A minibinder against a Thalassobaculum PAS domain-containing protein

The starting design was a helical minibinder of 63 residues that laid its first helix against a PAS domain-containing protein from Thalassobaculum. All structures and changes in binding described here were computed rather than measured.

Target sequence: MALTDPVFTYPDLDTSSVEYAPDFSTAGVRSWLRAGKMRDVLDFWNDIRQFRRCPELADVDFASVPELANWMILLERPVPGGDCLFRTVGKKIIELSHLDVTGQPLMALPDPEYRRMFQANCDAVTRAAMPLASRYRRMLKGASFDFERLDLPLMLESGRIGGVLVGMHAAGAD

Starting binder: MLSFEEFILMIIIADFKARNPDSEKAKKLKELVEKYKNEDDFSEEDKKEFIEAFKEFLEEKKK

Backbone model:
């Protein structure tokens, strides 16, 4: 039996590194994203919604974009005022974070500062019904990763904006 | 002119970034966040006040 496990550095988020796209329009977000995969996630979301403010969660079909889905998370807040739940977590995100929180609430994320940023991003897009892009650095298993992230609102069957489609990409991870 | 949606995004982002204020500009921004974060209606003067405080905070944090 191993007497020691690899030491996780907490907080793993460098909070001073967090920056947001300064132009909150869809076009502004798109131009600010550097990763082609994150532009693809935005285009996927935008194509589904057509003329609406945002698409319905039920319209998100990961089977239609299996490679891109590896870089996505689907969240749902089923009860107003409750926590978001991880409905799916993409395989590439699990690989990078060494963590599979599928089926668990946001509170299950171990780094309190990353959890707070994650929650702030989700709250922002569900209240505003607009896309939000961010960049930040995380220390994961002793390595530094520069992330680009996209948070996208989704409508629930009730008509409430209580879903979030998240895209994440780390430079050099594809 | 900043849309209502853009203003909501700014308030929530600012709440996160100024949660532990360490300067007079950060403290001012946090005061405005607390004032507005649970409101659903804002005057144009409220928006301008918040935007100016947020810009000053962000300029202070630049290196």
């Amino acid at each position: 039996m191993a007497l020691t496990d690899p030491v996780f550095t907490y907080p793993d988020l460098d909070t001073s590194s967090v920056e947001y796209a300064p132009d909150f329009s869809t076009a502004g977000v798109r131009s600010w994203l550097r990763a082609g995969k994150m532009r693809d996630v935005l285009d996927f979301w935008n194509d589904i919604r057509q003329f609406r403010r945002c698409p319905e969660l039920a319209d998100v079909d990961f089977a239609s974009v299996p490679e891109l889905a590896n870089w996505m998370i689907l969240l749902e807040r089923p009860v107003p005022g409750g926590d978001c739940l991880f409905r799916t977590v993409g395989k590439k995100i699990i690989e990078l974070s060494h963590l599979d929180v599928t089926g668990q609430p946001l509170m299950a994320l171990p780094d309190p500062e990353y959890r707070r940023m994650f929650q702030a991003n989700c709250d922002a897009v569900t209240r505003a019904a607009m896309p939000l892009a961010s960049r930040y650095r995380r220390m994961l298993k002793g390595a530094s990763f520069d992330f680009e992230r996209l948070d996208l609102p989704l409508m629930l069957e009730s008509g409430r904006i209580g879903g979030v489609l998240v895209g994440m990409h780390a430079a050099g991870a594809d | 002119m900043l849309s209502f949606e853009e203003f909501i995004l700014m308030i929530i982002i600012a709440d996160f970034k100024a949660r532990n204020p360490d300067s007079e500009k950060a403290k001012k921004l946090k005061e405005l966040v607390e004032k507005y974060k649970n409101e659903d209606d804002f005057s144009e003067e409220d928006k301008k006040e918040f935007i100016e405080a947020f810009k000053e905070f962000l300029e202070e944090k630049k290196k």

Along helix 1, binder L9, I12, I13 and F16 covered a largely nonpolar surface that included target V18, Y20, F24, M117, A120, A124, A128 and L132. Binder E5, E6, I8 and M10 flanked this stripe. Just past the helix, binder R19 formed a salt bridge with target E113, while K37 in binder helix 2 made a backbone hydrogen bond to target R127. This design was the first reference, the running best from which mutants were made and against which they were judged.

1. The first mutant combined E6V, I8W, I13T and R19H. Binder E6 had rested on target F24 and M130, I8 on target R127, and I13 on target Y20, F24 and L132, while R19 had paired with target E113 beside R116. In this binder, the swaps were predicted to reduce binding sharply. No reliable pose emerged. A polar threonine in the nonpolar stripe and the loss of arginine's charge were both plausible costs.

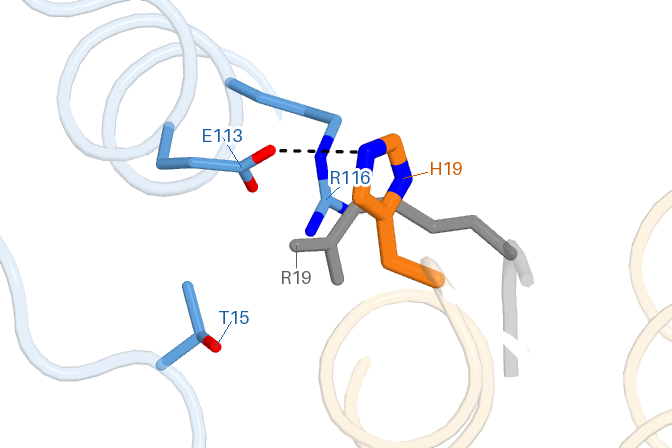
Binder swap R19H near target T15, E113 and R116, with the old side chain gray, the new one orange and target residues blue. These views use one predicted model apiece and draw its polar contacts as dashes; the text follows the consensus of the predictions, so the two can differ.

2. E5Q removed the charge from a helix 1 residue that lay against target A128 and M130. Against the reference, the swap left predicted binding about unchanged, and it was not kept. Glutamine touched the same residues, suggesting that this contact did not need an acid.

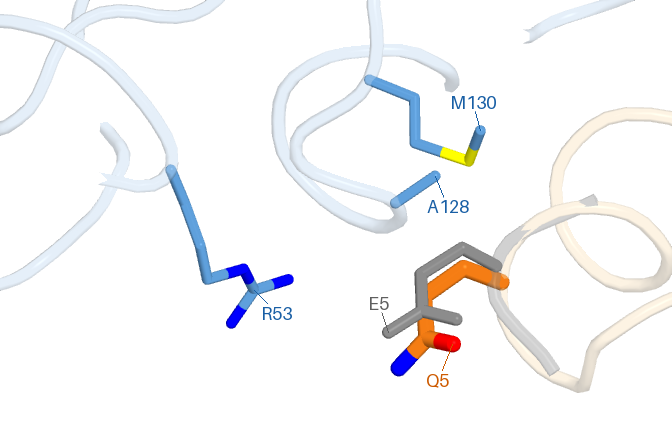
Binder swap E5Q with target R53, A128 and M130.

3. E5L, I8M, L9F and F16L all fell in helix 1. Binder E5 had touched target A128 and M130, and I8 target R127. Binder L9 had nestled among target F24, A124, A128 and L132, and F16 among target V18, R116, M117 and A120. Introducing the swaps greatly lowered predicted affinity, and the binder could not be placed with confidence. Every new side chain was hydrophobic, so shape probably mattered as well as greasiness.

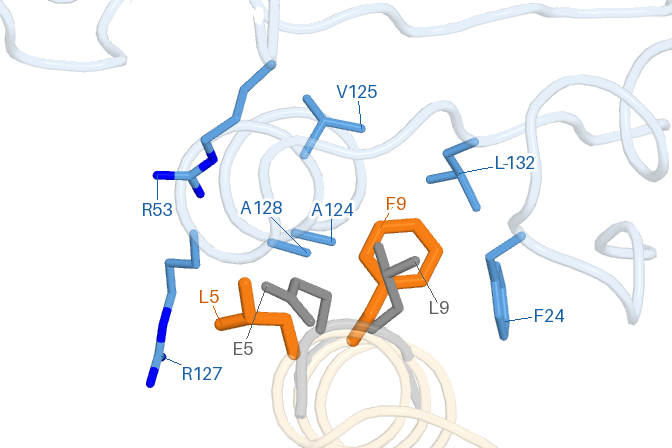
Binder swaps L9F and E5L amid target residues including F24, R53, A124, A128 and L132.

4. Next came E5R, I8Q, F16P and E39D. The first two replaced the binder's contacts with target A128, M130 and R127. Binder F16 had covered the patch around target M117, and the loop residue E39 had only grazed target R127. The mutant was dropped, with far worse predicted binding. Its pose was uncertain. Proline removes the aromatic ring and tends to disrupt helices, making it a likely contributor, though its effect was not isolated.

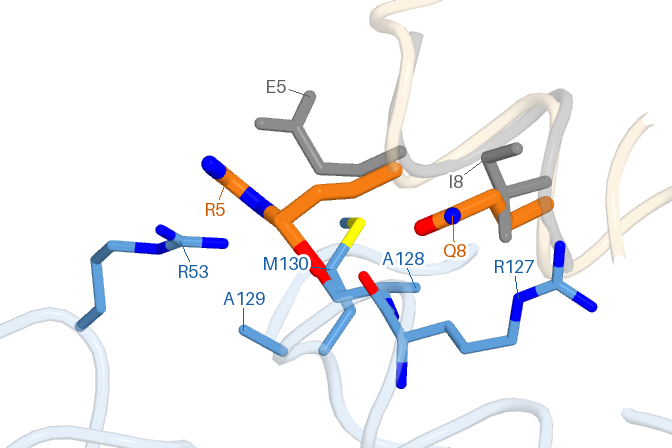
Binder swaps E5R and I8Q with target R53, R127, A128, A129 and M130.

5. K61R exchanged one basic residue for another in binder helix 3, where lysine had made no lasting target contact. Set against the reference, the mutant was predicted to be a roughly equivalent binder and was not retained. Arginine found no steady partner either, consistent with the lack of change.

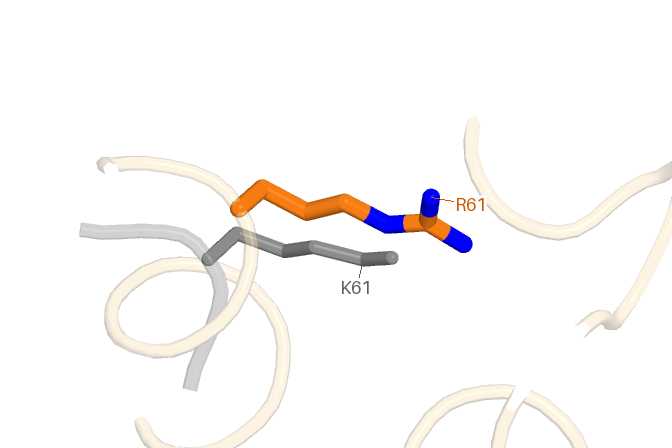
Binder swap K61R, with no target residue near enough to draw.

6. K17N shortened a helix 1 side chain that had hydrogen-bonded to the backbone of target V18. The computed verdict was about equal binding, so the reference stood. Asparagine only brushed target V18 and Y20, while binder I13 lost contact with target F24, and binder F16 with target V18. The lysine's hydrogen bond apparently contributed little overall.

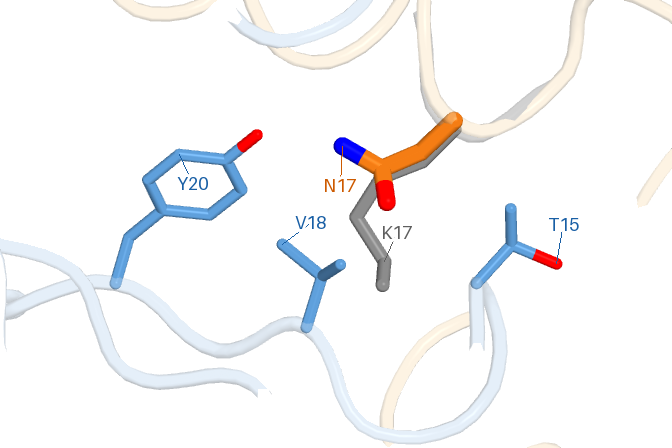
Binder swap K17N beside target T15, V18 and Y20.

7. I13V, F16L, R19K and E39Y were made together. Binder I13 and F16 had covered the surface around target Y20, F24 and M117, R19 had paired with target E113, and E39 had skimmed target R127. In this binder, the combination reduced predicted binding severely and gave no dependable pose. Although the helix swaps looked conservative, shrinking both side chains may have left the interface poorly filled.

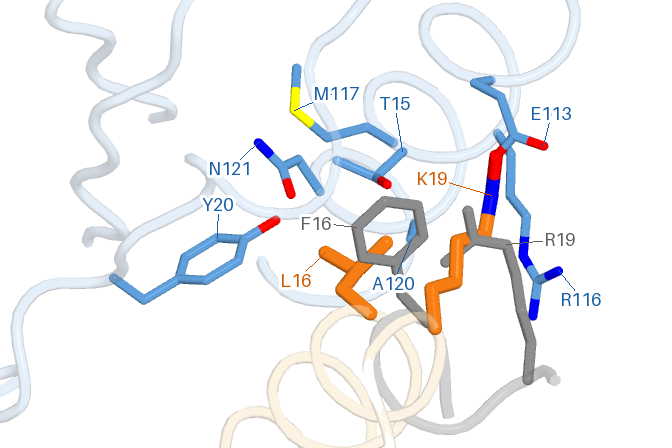
Binder swaps F16L and R19K near target residues including Y20, E113, R116, M117 and A120.

8. E5W and K37Q altered binder helices 1 and 2. The glutamate had lain on target A128 and M130, and the lysine had made the backbone hydrogen bond to target R127. Against the reference, the pair was predicted to give a poorer binder. Its placement was unresolved, so contacts offered no explanation. Tryptophan might have been too bulky, but neither swap was tested alone.

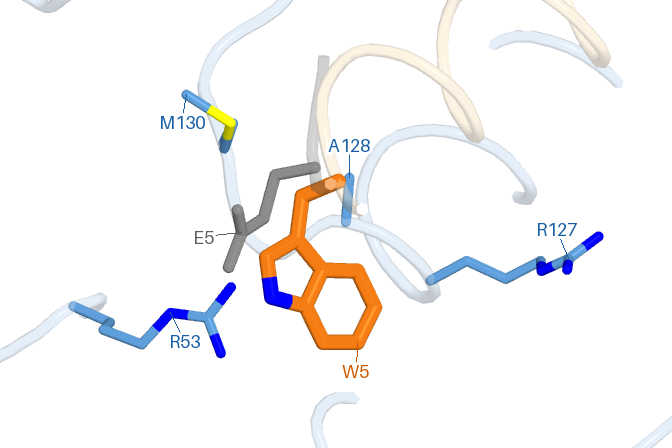
Binder swap E5W with target R53, R127, A128 and M130.

9. L9Y put an aromatic ring where binder leucine had sat among target F24, A124, A128 and L132. Introducing it lowered predicted affinity. Tyrosine kept those neighbours and hydrogen-bonded to the backbone of target M130 and P131. Binder E5 also gained a salt bridge with target R53, and E39 a backbone hydrogen bond to target R127. However, binder I13 came away from target F24 and L132. The larger ring probably shifted the helix, sacrificing packing that the new polar contacts did not repay.

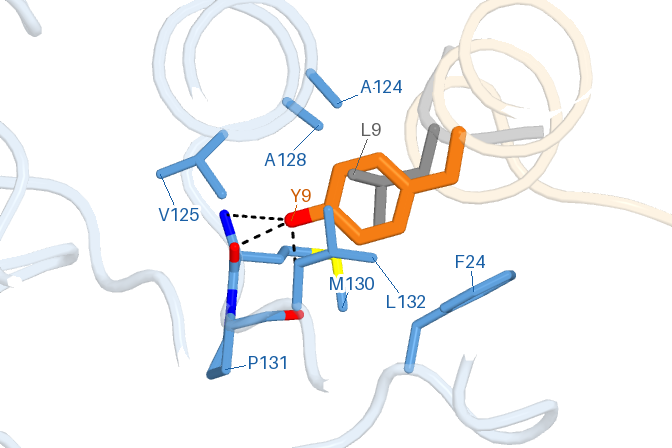
Binder swap L9Y among target residues including F24, M130, P131 and L132.

10. E6R reversed a binder charge beside target F24 and M130, while L9F enlarged the leucine near target F24, A124, A128 and L132. This mutant was set aside, as it was predicted to bind worse. It had no trustworthy pose. Crowding at binder position 9 would fit the tyrosine result, although the charge reversal could also have contributed.

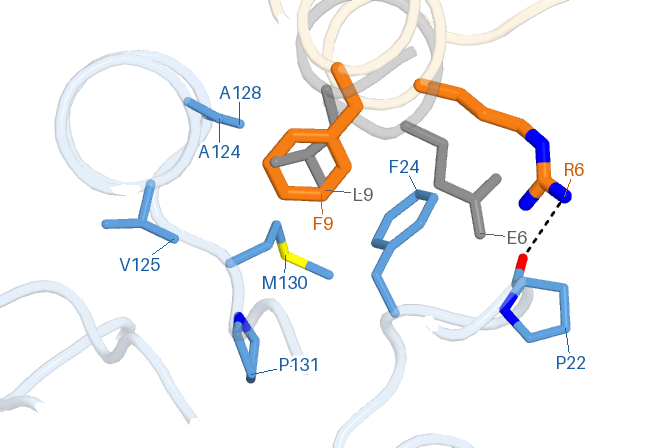
Binder swaps L9F and E6R near target residues including F24, A124, A128 and M130.

11. M10K and I12M changed the middle of helix 1. Binder M10 had leaned on target F24, and I12 on target A120, D123, A124 and R127. Set against the reference, the mutant was a much weaker binder in the prediction, with no settled pose. Lysine may have brought charge too near a nonpolar contact, or flexible methionine may have fitted less snugly than isoleucine.

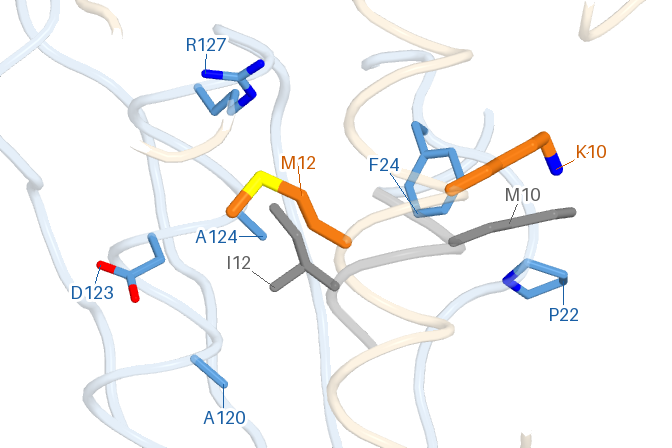
Binder swaps I12M and M10K with target P22, F24, A120, D123, A124 and R127.

12. N20K added a positive charge to the loop after binder helix 1, where asparagine had lacked a steady target partner. The computed verdict was an improved binder, and this mutant became the reference. The new lysine formed a salt bridge with target E113. Because the swap came alone, the gain belonged to it, most likely because a longer, basic side chain could reach that acid.

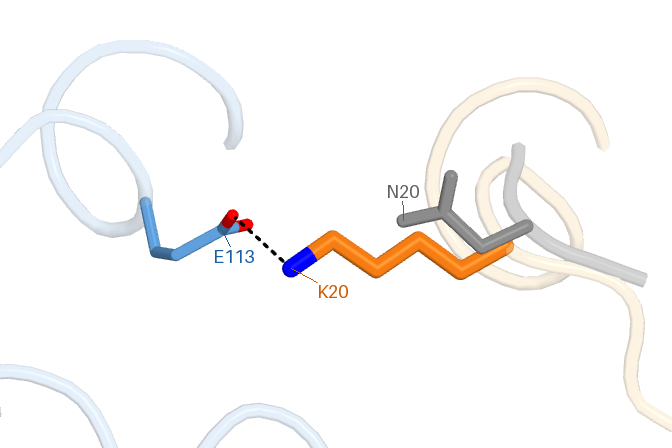
Binder swap N20K and target E113.

13. E5D shortened the binder glutamate, which in the new reference touched target A128. In this binder, the swap did not appreciably alter predicted binding and was not carried forward. Aspartate contacted target A128 and M130 and formed a salt bridge with target R53. That bridge may have only just repaid the cost of taking its charges away from water.

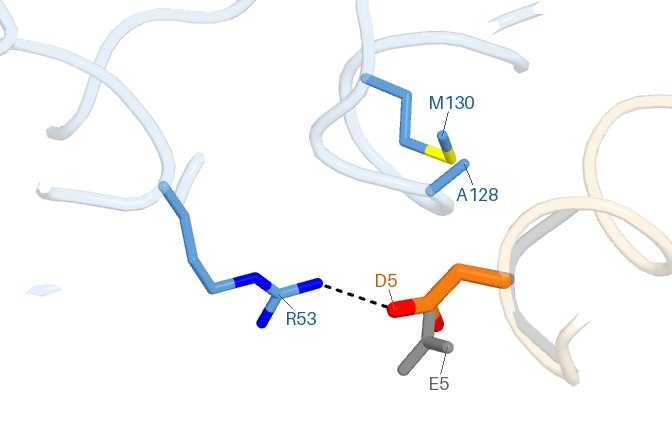
Binder swap E5D beside target R53, A128 and M130.

14. E5D returned with I8R, F16R and K20E. Binder E5 and I8 had touched target A128 and R127 respectively, F16 had covered target V18, R116, M117 and A120, and K20 had paired with target E113. Against the reference, the result was predicted to be a far poorer binder. No reliable pose was found, but repulsion was plausible: the arginines were introduced near target R127 and R116, and the glutamate near target E113. Losing the phenylalanine ring may have added to the cost.

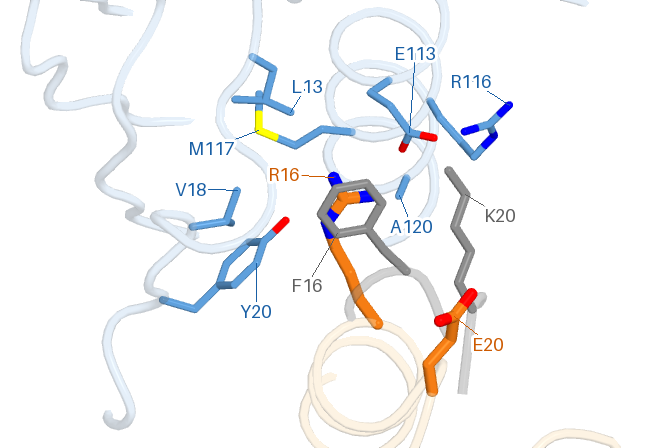
Binder swaps F16R and K20E near target residues including V18, E113, R116 and M117.

15. This mutant carried E5Y, E6F, I8S and E39D. Binder E5 had met target A128, E6 target F24 and M130, and I8 target R127, while E39 had no stable contact. Introducing the swaps lowered predicted affinity by a wide margin and left the pose in doubt. The new rings may have crowded the start of the helix, and serine may have been too small to replace isoleucine's packing.

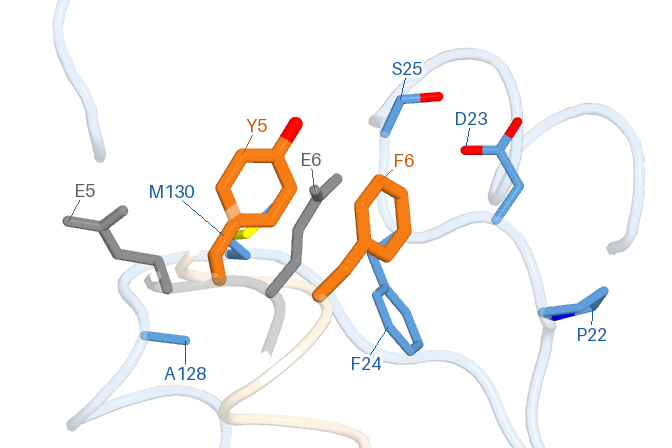
Binder swaps E5Y and E6F, laid onto the reference pose, near target residues including F24, S25, A128 and M130.

16. L9F and I12L reshaped the nonpolar stripe. Binder L9 had contacted target F24, A128 and L132, and I12 target A120, D123, A124 and R127. The mutant was dropped for worse predicted binding. Phenylalanine additionally reached target A124, V125, M130 and P131, but binder L12 held only target A124. Contact with target M130 also passed from binder E6 to E5. As with L9Y, a ring at position 9 coincided with lost packing further along the helix, though here I12L could itself have been responsible.

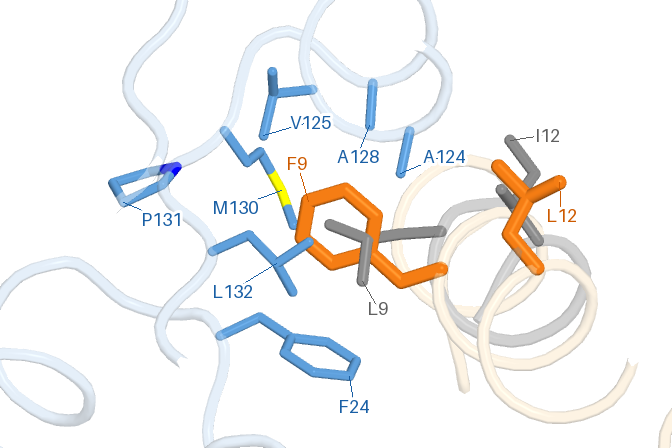
Binder swaps L9F and I12L among target residues including F24, A124, V125, M130 and L132.

17. K17L was paired with E39R. Binder K17 had hydrogen-bonded to the backbone of target V18, while E39 sat in a loop without a steady partner. Set against the reference, the mutant was predicted to be a far stronger binder, and both swaps were carried forward. Leucine settled against target V18 and Y20, and binder K61 gained a hydrogen bond to the target V18 backbone. Binder R39 made no lasting contact. Extending the nonpolar stripe was the likelier explanation, but an effect of the charge reversal could not be excluded.

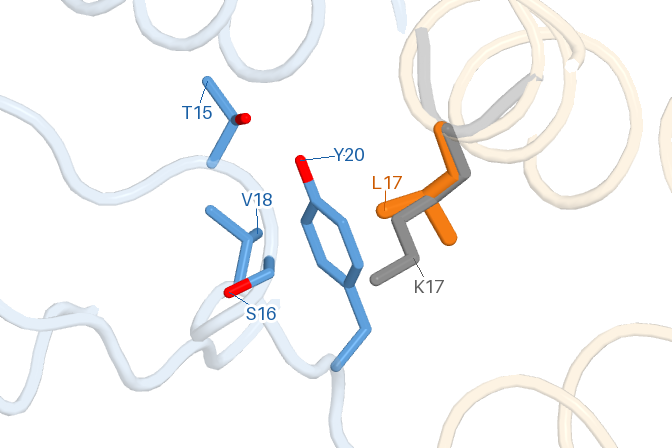
Binder swap K17L with target T15, S16, V18 and Y20.

18. F4D, N38D, F42Y and K61R came together. Binder F4 in helix 1 and the loop residues N38 and F42 had no steady target contacts. Binder K61 by now lay against target S16 and hydrogen-bonded to the backbone of target S16 and V18. The computed verdict was improved binding, making this the reference. Arginine still touched target S16 and bonded to the backbone of target T15 and V18, while the other new residues found no steady partners. Its broad guanidinium group may have suited that backbone once helix 3 was engaged, which would fit K61R doing little earlier, but the gain belonged to the whole set.

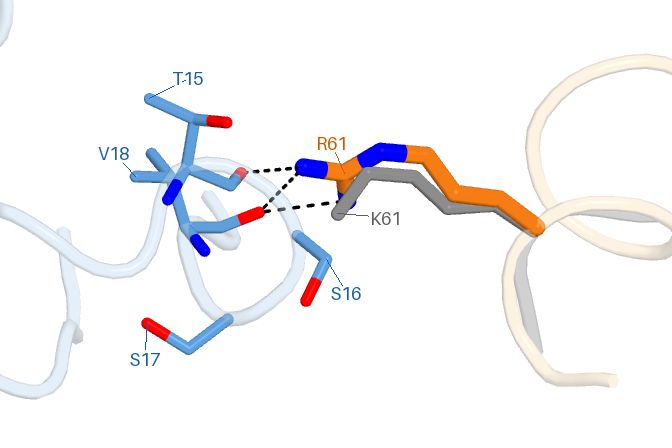
Binder swap K61R beside target T15, S16, S17 and V18.

19. S43T added a methyl group to a binder loop residue with no persistent target contact. In this binder, the swap left predicted binding about the same and was not kept. Threonine did not engage the target either, which probably explained the result.

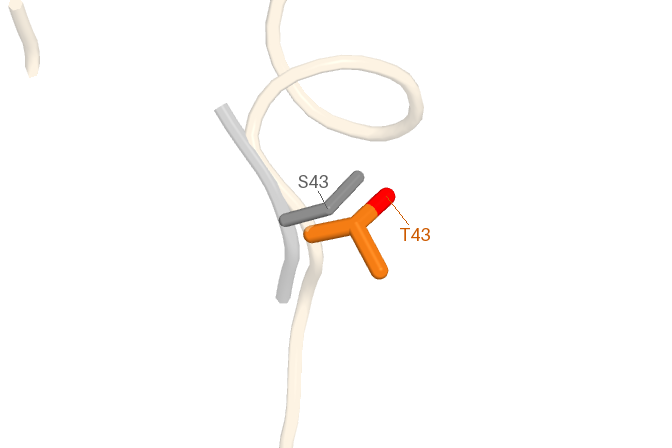
Binder swap S43T, with no target residue near enough to draw.

The best design overall was mutant 18, which carried F4D, K17L, N20K, N38D, E39R, F42Y and K61R. It was predicted to bind far better than the starting design, and its interface was modelled with confidence.

Final binder: MLSDEEFILMIIIADFLARKPDSEKAKKLKELVEKYKDRDDYSEEDKKEFIEAFKEFLEERKK

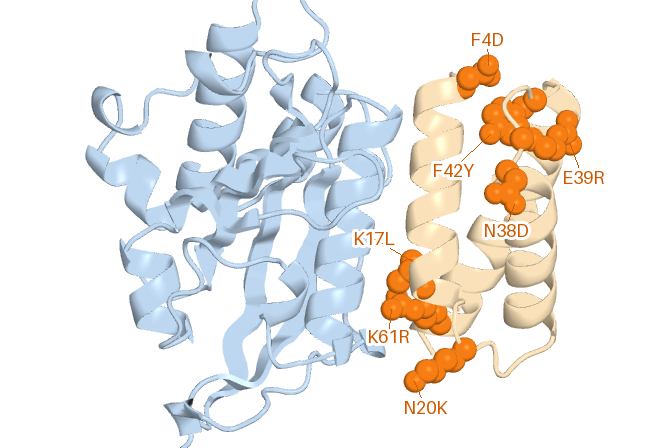
The whole final complex, with the target pale blue, the binder pale orange and the side chains that differ from the start as orange spheres.

For this target, the predictions favored a closely fitted hydrophobic face on binder helix 1. Leucine at position 9 met target F24, A128 and L132, isoleucine at 12 lay over target A120 and A124, and isoleucine at 13 met target Y20, F24 and L132. Phenylalanine at 16 covered the patch around target M117, and leucine at 17 extended the face over target V18 and Y20. Binder E6, I8 and M10 lined its edges. Of these choices, only L9 was supported by a single swap, while the rest drew on contacts and combined mutants.

Beyond that face, the predictions favored long, basic side chains: binder K20 alongside R19 to pair with target E113, and lysine or arginine at binder position 61 to donate hydrogen bonds to the target backbone around V18. Binder position 5 accepted glutamate, glutamine or aspartate about equally. The predictions disfavored aromatic rings at binder position 9, along with combinations that shrank the hydrophobic face, put polar residues or proline into it, or placed an acid near target E113. Added contacts did not ensure better predicted binding, particularly when existing packing was lost.